The target is an anti-sigma factor antagonist from Bacillota, possibly a single domain of the full protein. The site is a mostly helical surface where hydrophobic side chains lie beside basic ones, and the binder is a nanobody.

Target sequence: MPLTVKKQGEKLVASIRGDIDHHSALALRNAIDEAISRFRSKTLVLDFSEVTFMDSSGVGLVLGRYRNICAYGGELELRGLSLRHMKIMKLSGIEKIAKIKGGEENVKAAK

Starting nanobody: QVQLQESGGGLVQAGGSLRLSCAASGNSDSLDLMGWYRQAPGKEREFVAAILRAGYTDYADSVKGRFTISRDNAKNTVYLQMNSLKPEDTAVYYCASIPSNYWGQGTQVTVSS

Computed backbone of the complex, before any changes:
């Protein structure tokens, strides 16, 4: 399975490996949503460290997970984004709804 | 404080189309993720569609391909274009901010066979 989900304290960490595209996104969202429903952790972490390719399906994957966790007041964190993938997430507006680790030093300067 | 007002509901024959609008007023800087929900008589409110300020969307499987959510950020207005309507789409449609939980009062959509 190109997905590993582990509970770490108050965080649920979903580590994604390989490609995120329209073929893989369905299975990824179903598996992550099952874990969200089961644990309802305060923070969902999506770890992109081993993601090799990501198209706009990656933005949709993040958006849908955010919508699900905010139903119970949860928070979303993104980790391990490459510079290219981080740019995609920032241009899409995802940084307005999720915390992105590894890029925080430039948020105030950009404004 | 945000106020949301829906419009565009009505009665339409199956196979027809309607376009809903949701105008936001007040402090709209916090309306990054907006959505539509619906509630049929005797049913729980269900998710229909959501849109980020930058235009990225998410849809319930039951409406994907038939409904299109869009927004005009200059007007702080969100739209739901509903095509190929079915009687099971009959519901009160609500506009909402996500996660701020601001909700409109709802607009009735009735699809006759």
């Amino acid at each position: 399975m190109p997905l590993t989900v582990k509970k770490q304290g108050e965080k649920l960490v979903a580590s994604i490996r390989g490609d995120i595209d329209h073929h893989s996104a369905l299975a990824l969202r179903n598996a992550i949503d099952e874990a969200i429903s089961r644990f309802r952790s305060k923070t969902l972490v999506l770890d992109f460290s081993e993601v090799t390719f990501m198209d706009s399906s990656g933005v949709g994957l993040v958006l849908g997970r955010y919508r699900n966790i905010c139903a119970y007041g949860g928070e979303l964190e993104l980790r391990g984004l490459s510079l290219r993938h981080m740019k995609i997430m920032k241009l899409s507006g995802i940084e307005k709804i999720a915390k992105i680790k590894g890029g925080e030093e430039n948020v105030k300067a950009a404004k | 404080q945000v106020q949301l007002q829906e419009s565009g509901g009505g009665l339409v024959q199956a196979g027809g189309s309607l376009r809903l609008s949701c105008a936001a007023s007040g402090n709209s800087d916090s309306l990054d993720l907006m959505g539509w929900y619906r509630q049929a008589p005797g049913k729980e409110r269900e998710f229909v569609a959501a849109i980020l300020r930058a235009g990225y969307t998410d849809y319930a499987d039951s409406v994907k391909g038939r409904f299109t959510i869009s927004r005009d950020n200059a007007k702080n207005t969100v739209y739901l274009q509903m095509n190929s309507l079915k009687p099971e789409d009959t519901a009160v449609y609500y506009c909402a901010s996500i996660p701020s939980n601001y909700w409109g009062q709802g607009t009735q959509v009735t699809v006759s066979s």

Numbering runs sequentially along each chain and follows no antibody scheme. All structures and binding outcomes here are computed, and none is measured.

At the start, the nanobody's CDR1 sets Asp32 against target Lys96 and Leu33 against target Leu63 and Tyr66. In CDR2, Leu52, Ala54, Tyr56 and Asp58 together cover target Val59, Leu63, Ser92 and Ile94, and Asp58 forms a salt bridge with target Arg67. Framework Phe47 also rests on that arginine, while framework Asp61 pairs with target Arg29, close to the like charge of binder Lys64.

The first round changes binder aspartate 58 to tyrosine, which sharply lowers predicted binding. The aspartate touches target Leu63 and pairs with Arg67, whereas the variant yields no reliable pose. Removing the charge and adding a bulky ring could each contribute, and the starting sequence remains the working design.

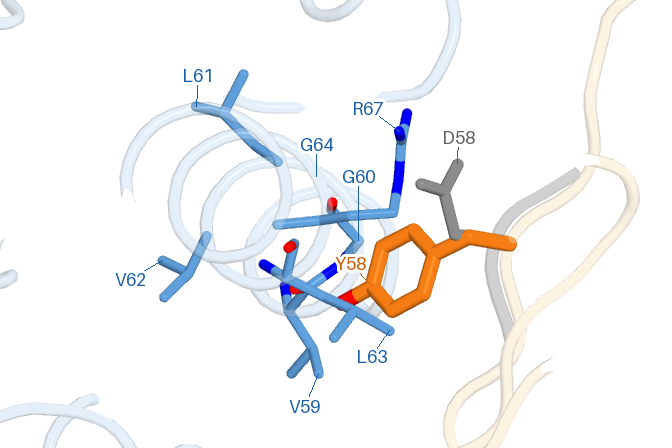
Aspartate 58 to tyrosine, overlaid on the earlier design's pose near target Leu63 and Arg67, with the old side chain gray, the new one orange and target residues blue. These views use one predicted model apiece and draw its polar contacts as dashes; a bond that most other predictions lack is treated as absent in the text.

With alanine 54 to asparagine, in CDR2, the binder is predicted to hold the target less tightly than the working design. The asparagine keeps alanine's contact with target Ser92 and adds a hydrogen bond to the Leu91 backbone, while binder Ile98 gains contact with target Arg67. These gains do not explain the decline, though the cost of stripping water from an amide may play a part. Alanine stays.

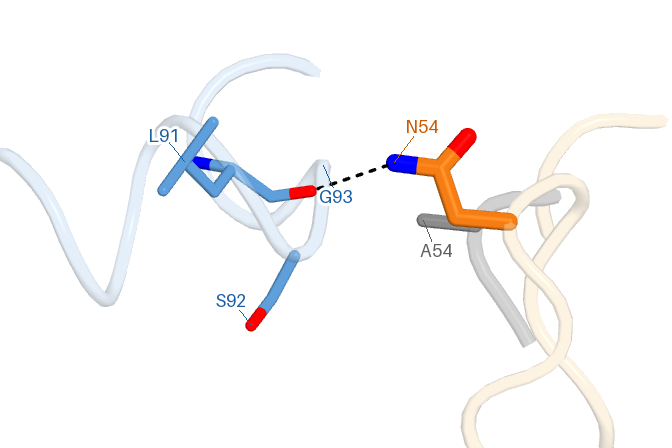
Aspects of the alanine 54 to asparagine substitution beside target Leu91, Ser92 and Gly93.

Following aspartate 32 to glutamine, in CDR1, predicted binding is enhanced. The aspartate lies against target Lys96 without forming a salt bridge, and the glutamine touches both Lys96 and Ile97. Its extra methylene plausibly gives it more reach along these side chains, and a neutral group is easier to place beside an isoleucine. Gln32 enters the working design.

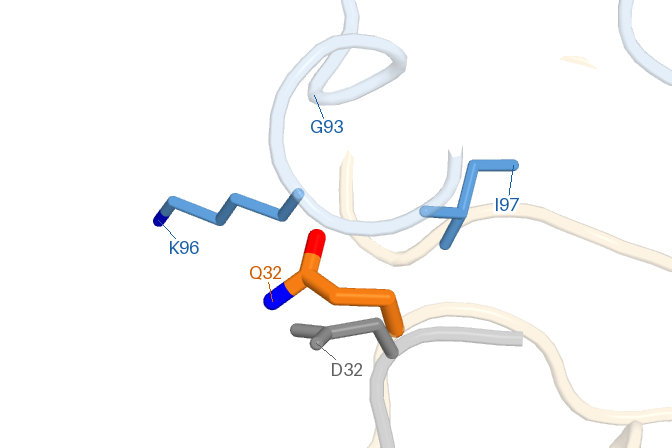
Aspartate 32 to glutamine, with target Gly93, Lys96 and Ile97.

The leucine 52 to phenylalanine variant loses much of its predicted affinity. This CDR2 leucine nestles against target Leu63 and Ile94, but with phenylalanine the complex cannot be placed with confidence. Both residues are hydrophobic, so the likely difficulty is fitting a larger, flat ring where a branched chain sits. Leucine is retained.

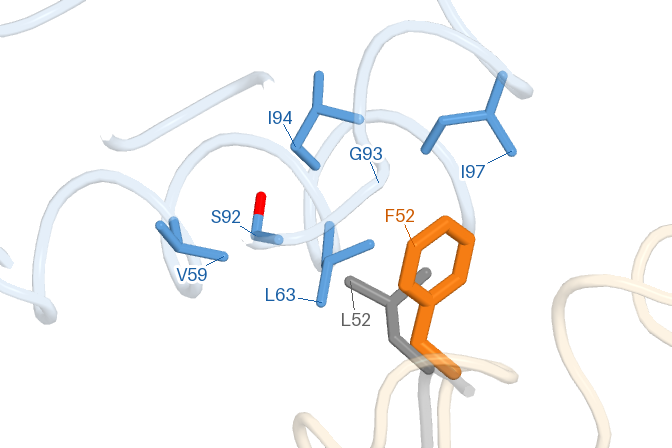
Leucine 52 to phenylalanine, among target Val59, Leu63, Ile94 and Ile97.

Here aspartate 58 to glutamate keeps predicted binding about steady. The salt bridge with target Arg67 survives, although position 58 no longer touches target Leu63 and binder Leu52 slips off target Ile94. Preserving the charge pair appears to matter more than the exact length of the acid. With no clear gain, the working design keeps aspartate.

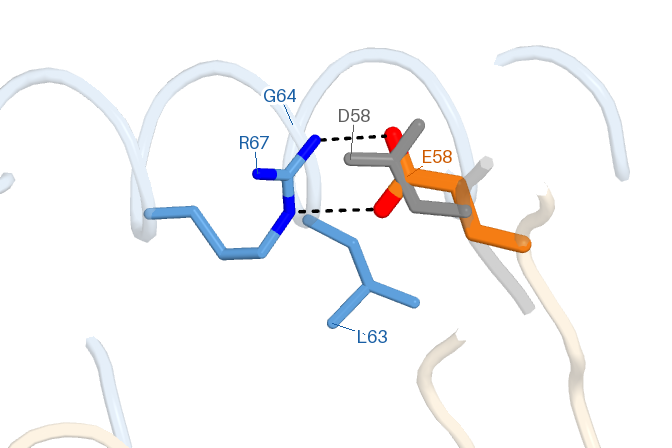
Aspartate 58 to glutamate, with target Leu63, Gly64 and Arg67.

The variant carrying aspartate 58 to asparagine is expected to bind far less tightly than the working design. No dependable pose emerges to replace the aspartate's contacts with target Leu63 and Arg67. Asparagine is nearly the same size and shape but neutral, which points to the negative charge as the missing ingredient. The substitution is dropped.

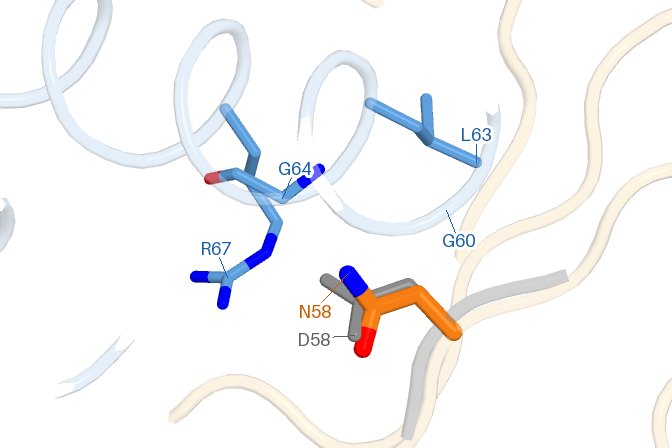
Aspartate 58 to asparagine, overlaid on the earlier design's pose near target Gly60, Leu63 and Arg67.

After leucine 52 to tryptophan, modelled binding is greatly reduced. As with phenylalanine, the leucine's fit against target Leu63 and Ile94 gives way to an uncertain pose. The results together suggest that this hydrophobic patch has too little room for an aromatic side chain, and leucine remains.

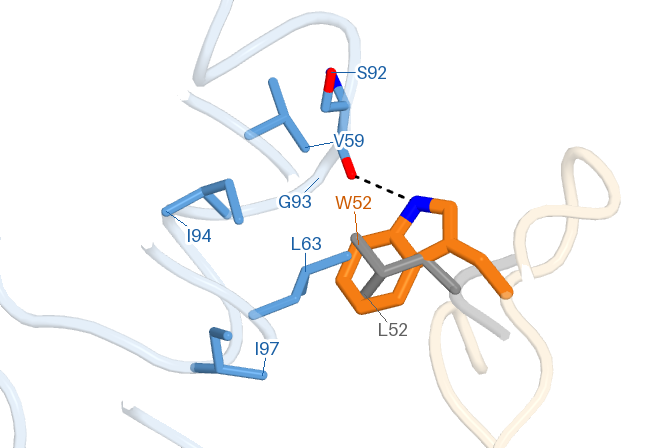
Leucine 52 to tryptophan, with target Leu63, Ser92, Ile94 and Ile97.

The proline 99 to serine variant, altered in CDR3, gains predicted affinity. Proline presses against target Tyr66 and Cys70, while serine only grazes Tyr66 and Ile97. CDR2 shifts as well: binder Tyr56 leaves target Ser92, settles against Gly60 and Leu63, and hydrogen-bonds to the Gly60 backbone. Binder Leu52 loses target Ile94, and binder Asp58 loses target Leu63. Since serine itself touches so little, the benefit may come from removing the rigid proline and letting the nanobody reseat. Ser99 is carried forward.

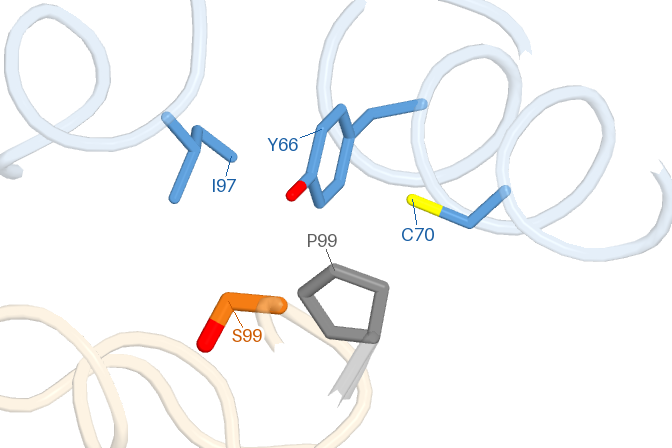
Proline 99 to serine, with target Tyr66, Cys70 and Ile97.

Here glutamine 32 to glycine lowers predicted binding by a wide margin. Glutamine lies along target Lys96, whereas glycine makes no lasting contact, and binder Leu52 regaining target Ile94 does not compensate. The position seems to need a side chain that reaches the lysine, and glycine may also loosen CDR1. Gln32 stays.

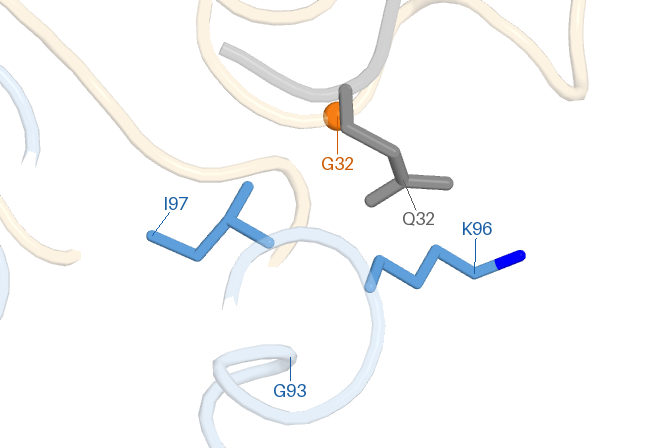
Glutamine 32 to glycine, near target Gly93, Lys96 and Ile97.

With leucine 52 to asparagine, the binder is predicted to grip much less tightly than the working design. Asparagine still touches target Leu63 and adds a hydrogen bond to the Ser92 backbone. However, binder Leu33 loses target Leu63, and binder Tyr56 gives up its packing and hydrogen bond at target Gly60 as it returns to Ser92. A polar amide is probably a poor match for this greasy surface even when it finds a partner. Leucine is kept, apparently suiting the spot in both size and chemistry.

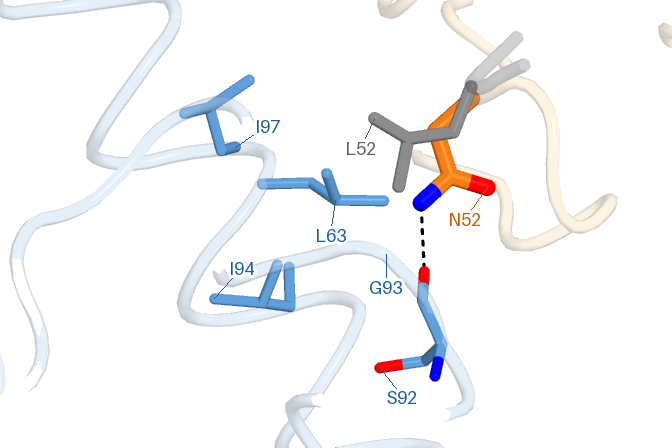
Leucine 52 to asparagine, with target Leu63, Ser92 and Ile94.

Following tyrosine 56 to glycine together with threonine 57 to isoleucine, both in CDR2, predicted binding is enhanced. The tyrosine's contacts with target Val59, Gly60 and Leu63, including its hydrogen bond, are replaced by a backbone-to-backbone hydrogen bond between Gly56 and target Ser92. Ile57 brushes the residues the tyrosine has vacated, where threonine had no steady contact. Binder Leu52 now also reaches target Gly93, Ile94 and Ile97. The loop may be settling closer without the ring, but neither substitution can be credited alone. Both join the working design.

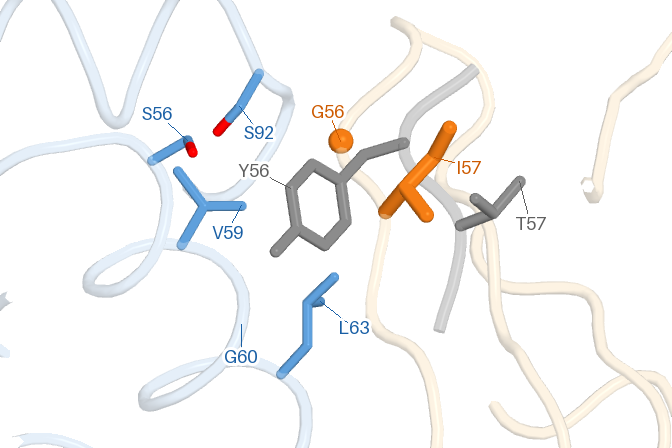
Tyrosine 56 to glycine and threonine 57 to isoleucine, with target Val59, Gly60, Leu63 and Ser92.

The variant combining glycine 55 to threonine and glycine 56 to leucine suffers a large loss of predicted affinity. Position 55 gives up its light touch on target Ser92, and Leu56 meets target Val59 and Leu63 in place of the backbone hydrogen bond to Ser92. Binder Asp58 also loses its packing against target Gly60 and Leu63, and the salt bridge from binder Asp61 to target Arg29 breaks. The glycines may permit a turn or a close approach that larger residues hinder, though their separate roles are unresolved. Both are retained.

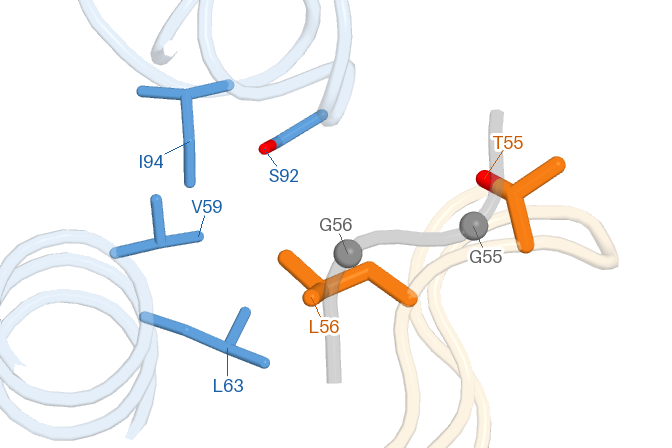
Glycine 55 to threonine and glycine 56 to leucine, with target Val59, Leu63, Ser92 and Ile94.

Here isoleucine 98 to tryptophan, in CDR3, leaves predicted binding roughly level. Either side chain lies against target Arg67, and in the variant binder Leu33 touches that arginine too. The position evidently has room for a large ring but draws no clear benefit from it, so isoleucine stays.

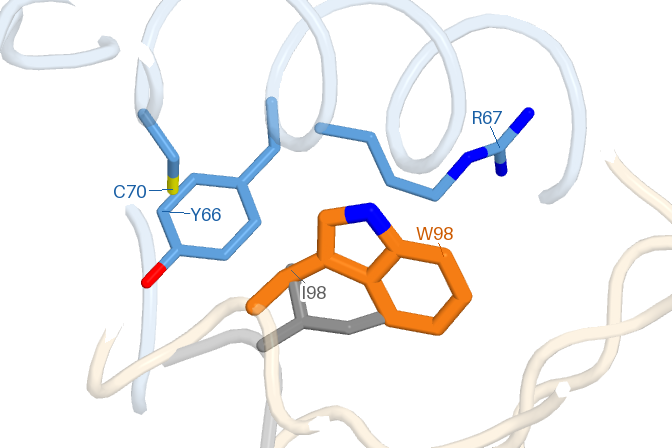
Isoleucine 98 to tryptophan, with target Tyr66, Arg67 and Cys70.

Aspartate 58 to asparagine, now made in the current working design, gives a binder predicted to hold on far less tightly. Aspartate contacts target Gly60 and Leu63 and forms its salt bridge with Arg67. Asparagine keeps the Leu63 contact and hydrogen-bonds to both the Gly60 backbone and Arg67. The amide looks well accommodated, so the inference is that neutral hydrogen bonds cannot stand in for this charge pair. Asp58 remains.

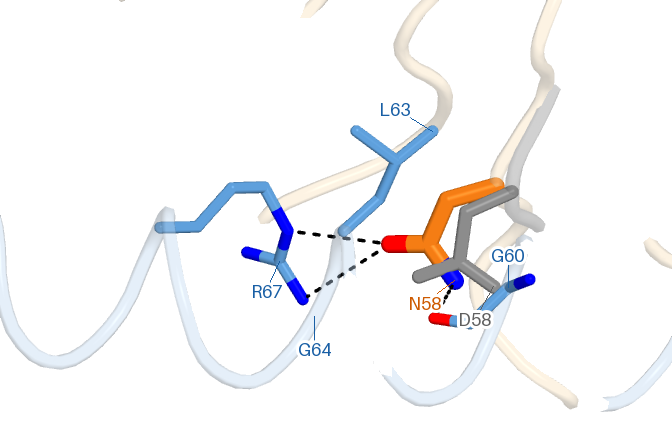
Aspartate 58 to asparagine, with target Gly60, Leu63, Gly64 and Arg67.

After isoleucine 57 to valine, modelled binding is essentially unaltered. Both branched side chains only skim target Val59, Gly60 and Leu63, so isoleucine's extra carbon seems to add little. The working design keeps Ile57.

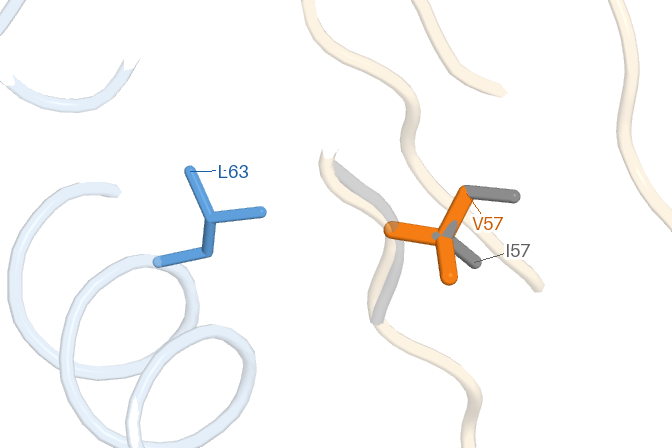
Isoleucine 57 to valine, beside target Leu63.

The alanine 54 to glycine variant loses predicted affinity. Both residues lightly touch target Leu91, Ser92 and Gly93, so the contacts offer no explanation. A further glycine beside binder Gly55 and Gly56 may make the loop too flexible. Alanine, which has also fared better than the larger asparagine, is kept.

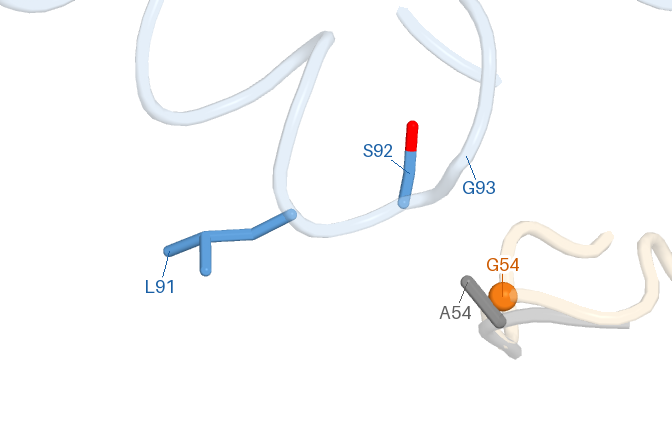
Alanine 54 to glycine, with target Leu91, Ser92 and Gly93.

Here aspartate 58 to leucine lowers predicted binding. Leucine preserves the contacts with target Gly60 and Leu63 but cannot form the salt bridge to Arg67, and binder Ser99 gains contact with target Tyr66. The decline is milder than with asparagine, perhaps because hydrophobic packing recovers part of what the charge supplies. Aspartate stays.

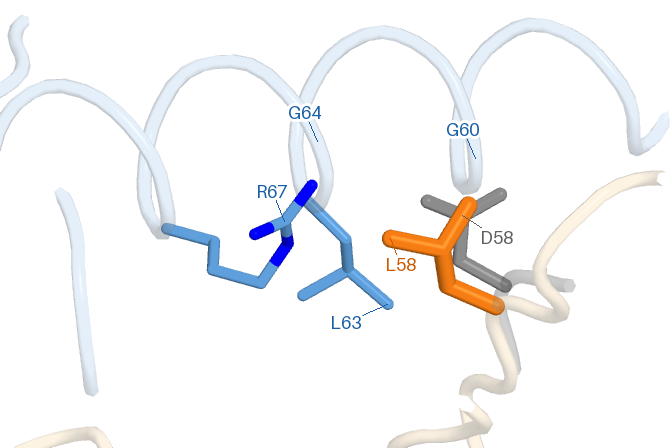
Aspartate 58 to leucine, with target Gly60, Leu63 and Arg67.

The best design overall carries aspartate 32 to glutamine, tyrosine 56 to glycine, threonine 57 to isoleucine and proline 99 to serine. It is predicted to bind far better than the starting nanobody, with a confidently modelled interface.

Final nanobody: QVQLQESGGGLVQAGGSLRLSCAASGNSDSLQLMGWYRQAPGKEREFVAAILRAGGIDYADSVKGRFTISRDNAKNTVYLQMNSLKPEDTAVYYCASISSNYWGQGTQVTVSS

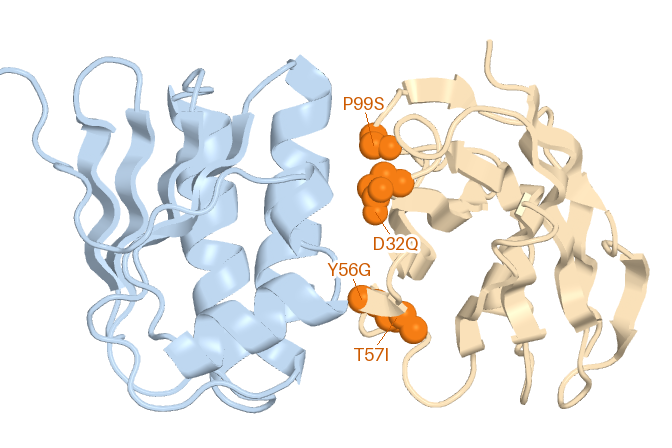
The whole final complex, with the target pale blue, the binder pale orange and the side chains that differ from the start as orange spheres.

Against this target, the predictions favor a medium-sized aliphatic residue at binder position 52, where leucine meets target Leu63, Gly93, Ile94 and Ile97. They also favor an acid at binder position 58 to pair with target Arg67, with aspartate and glutamate about equal where compared. Glutamine is the preferred residue tested at binder position 32, lying along target Lys96. Binder Leu33 against target Leu63 and Tyr66, binder Phe47 against target Arg67, and binder Asp61 paired with target Arg29 complete the main contacts, although none of these is varied.

Around that core, the predictions favor a compact CDR2, with Ala54, Gly55 and a Gly56 whose backbone bonds to target Ser92, followed by isoleucine or valine at 57. In CDR3, serine is preferred to proline at 99, and 98 accepts isoleucine or tryptophan. They argue against aromatic rings or asparagine at 52, neutral residues at 58, glycine at 32, glycine or asparagine at 54, and enlarging 55 and 56 together. An added hydrogen bond is no assurance of progress, since the asparagines at 52, 54 and 58 each make new ones and are each predicted to weaken binding.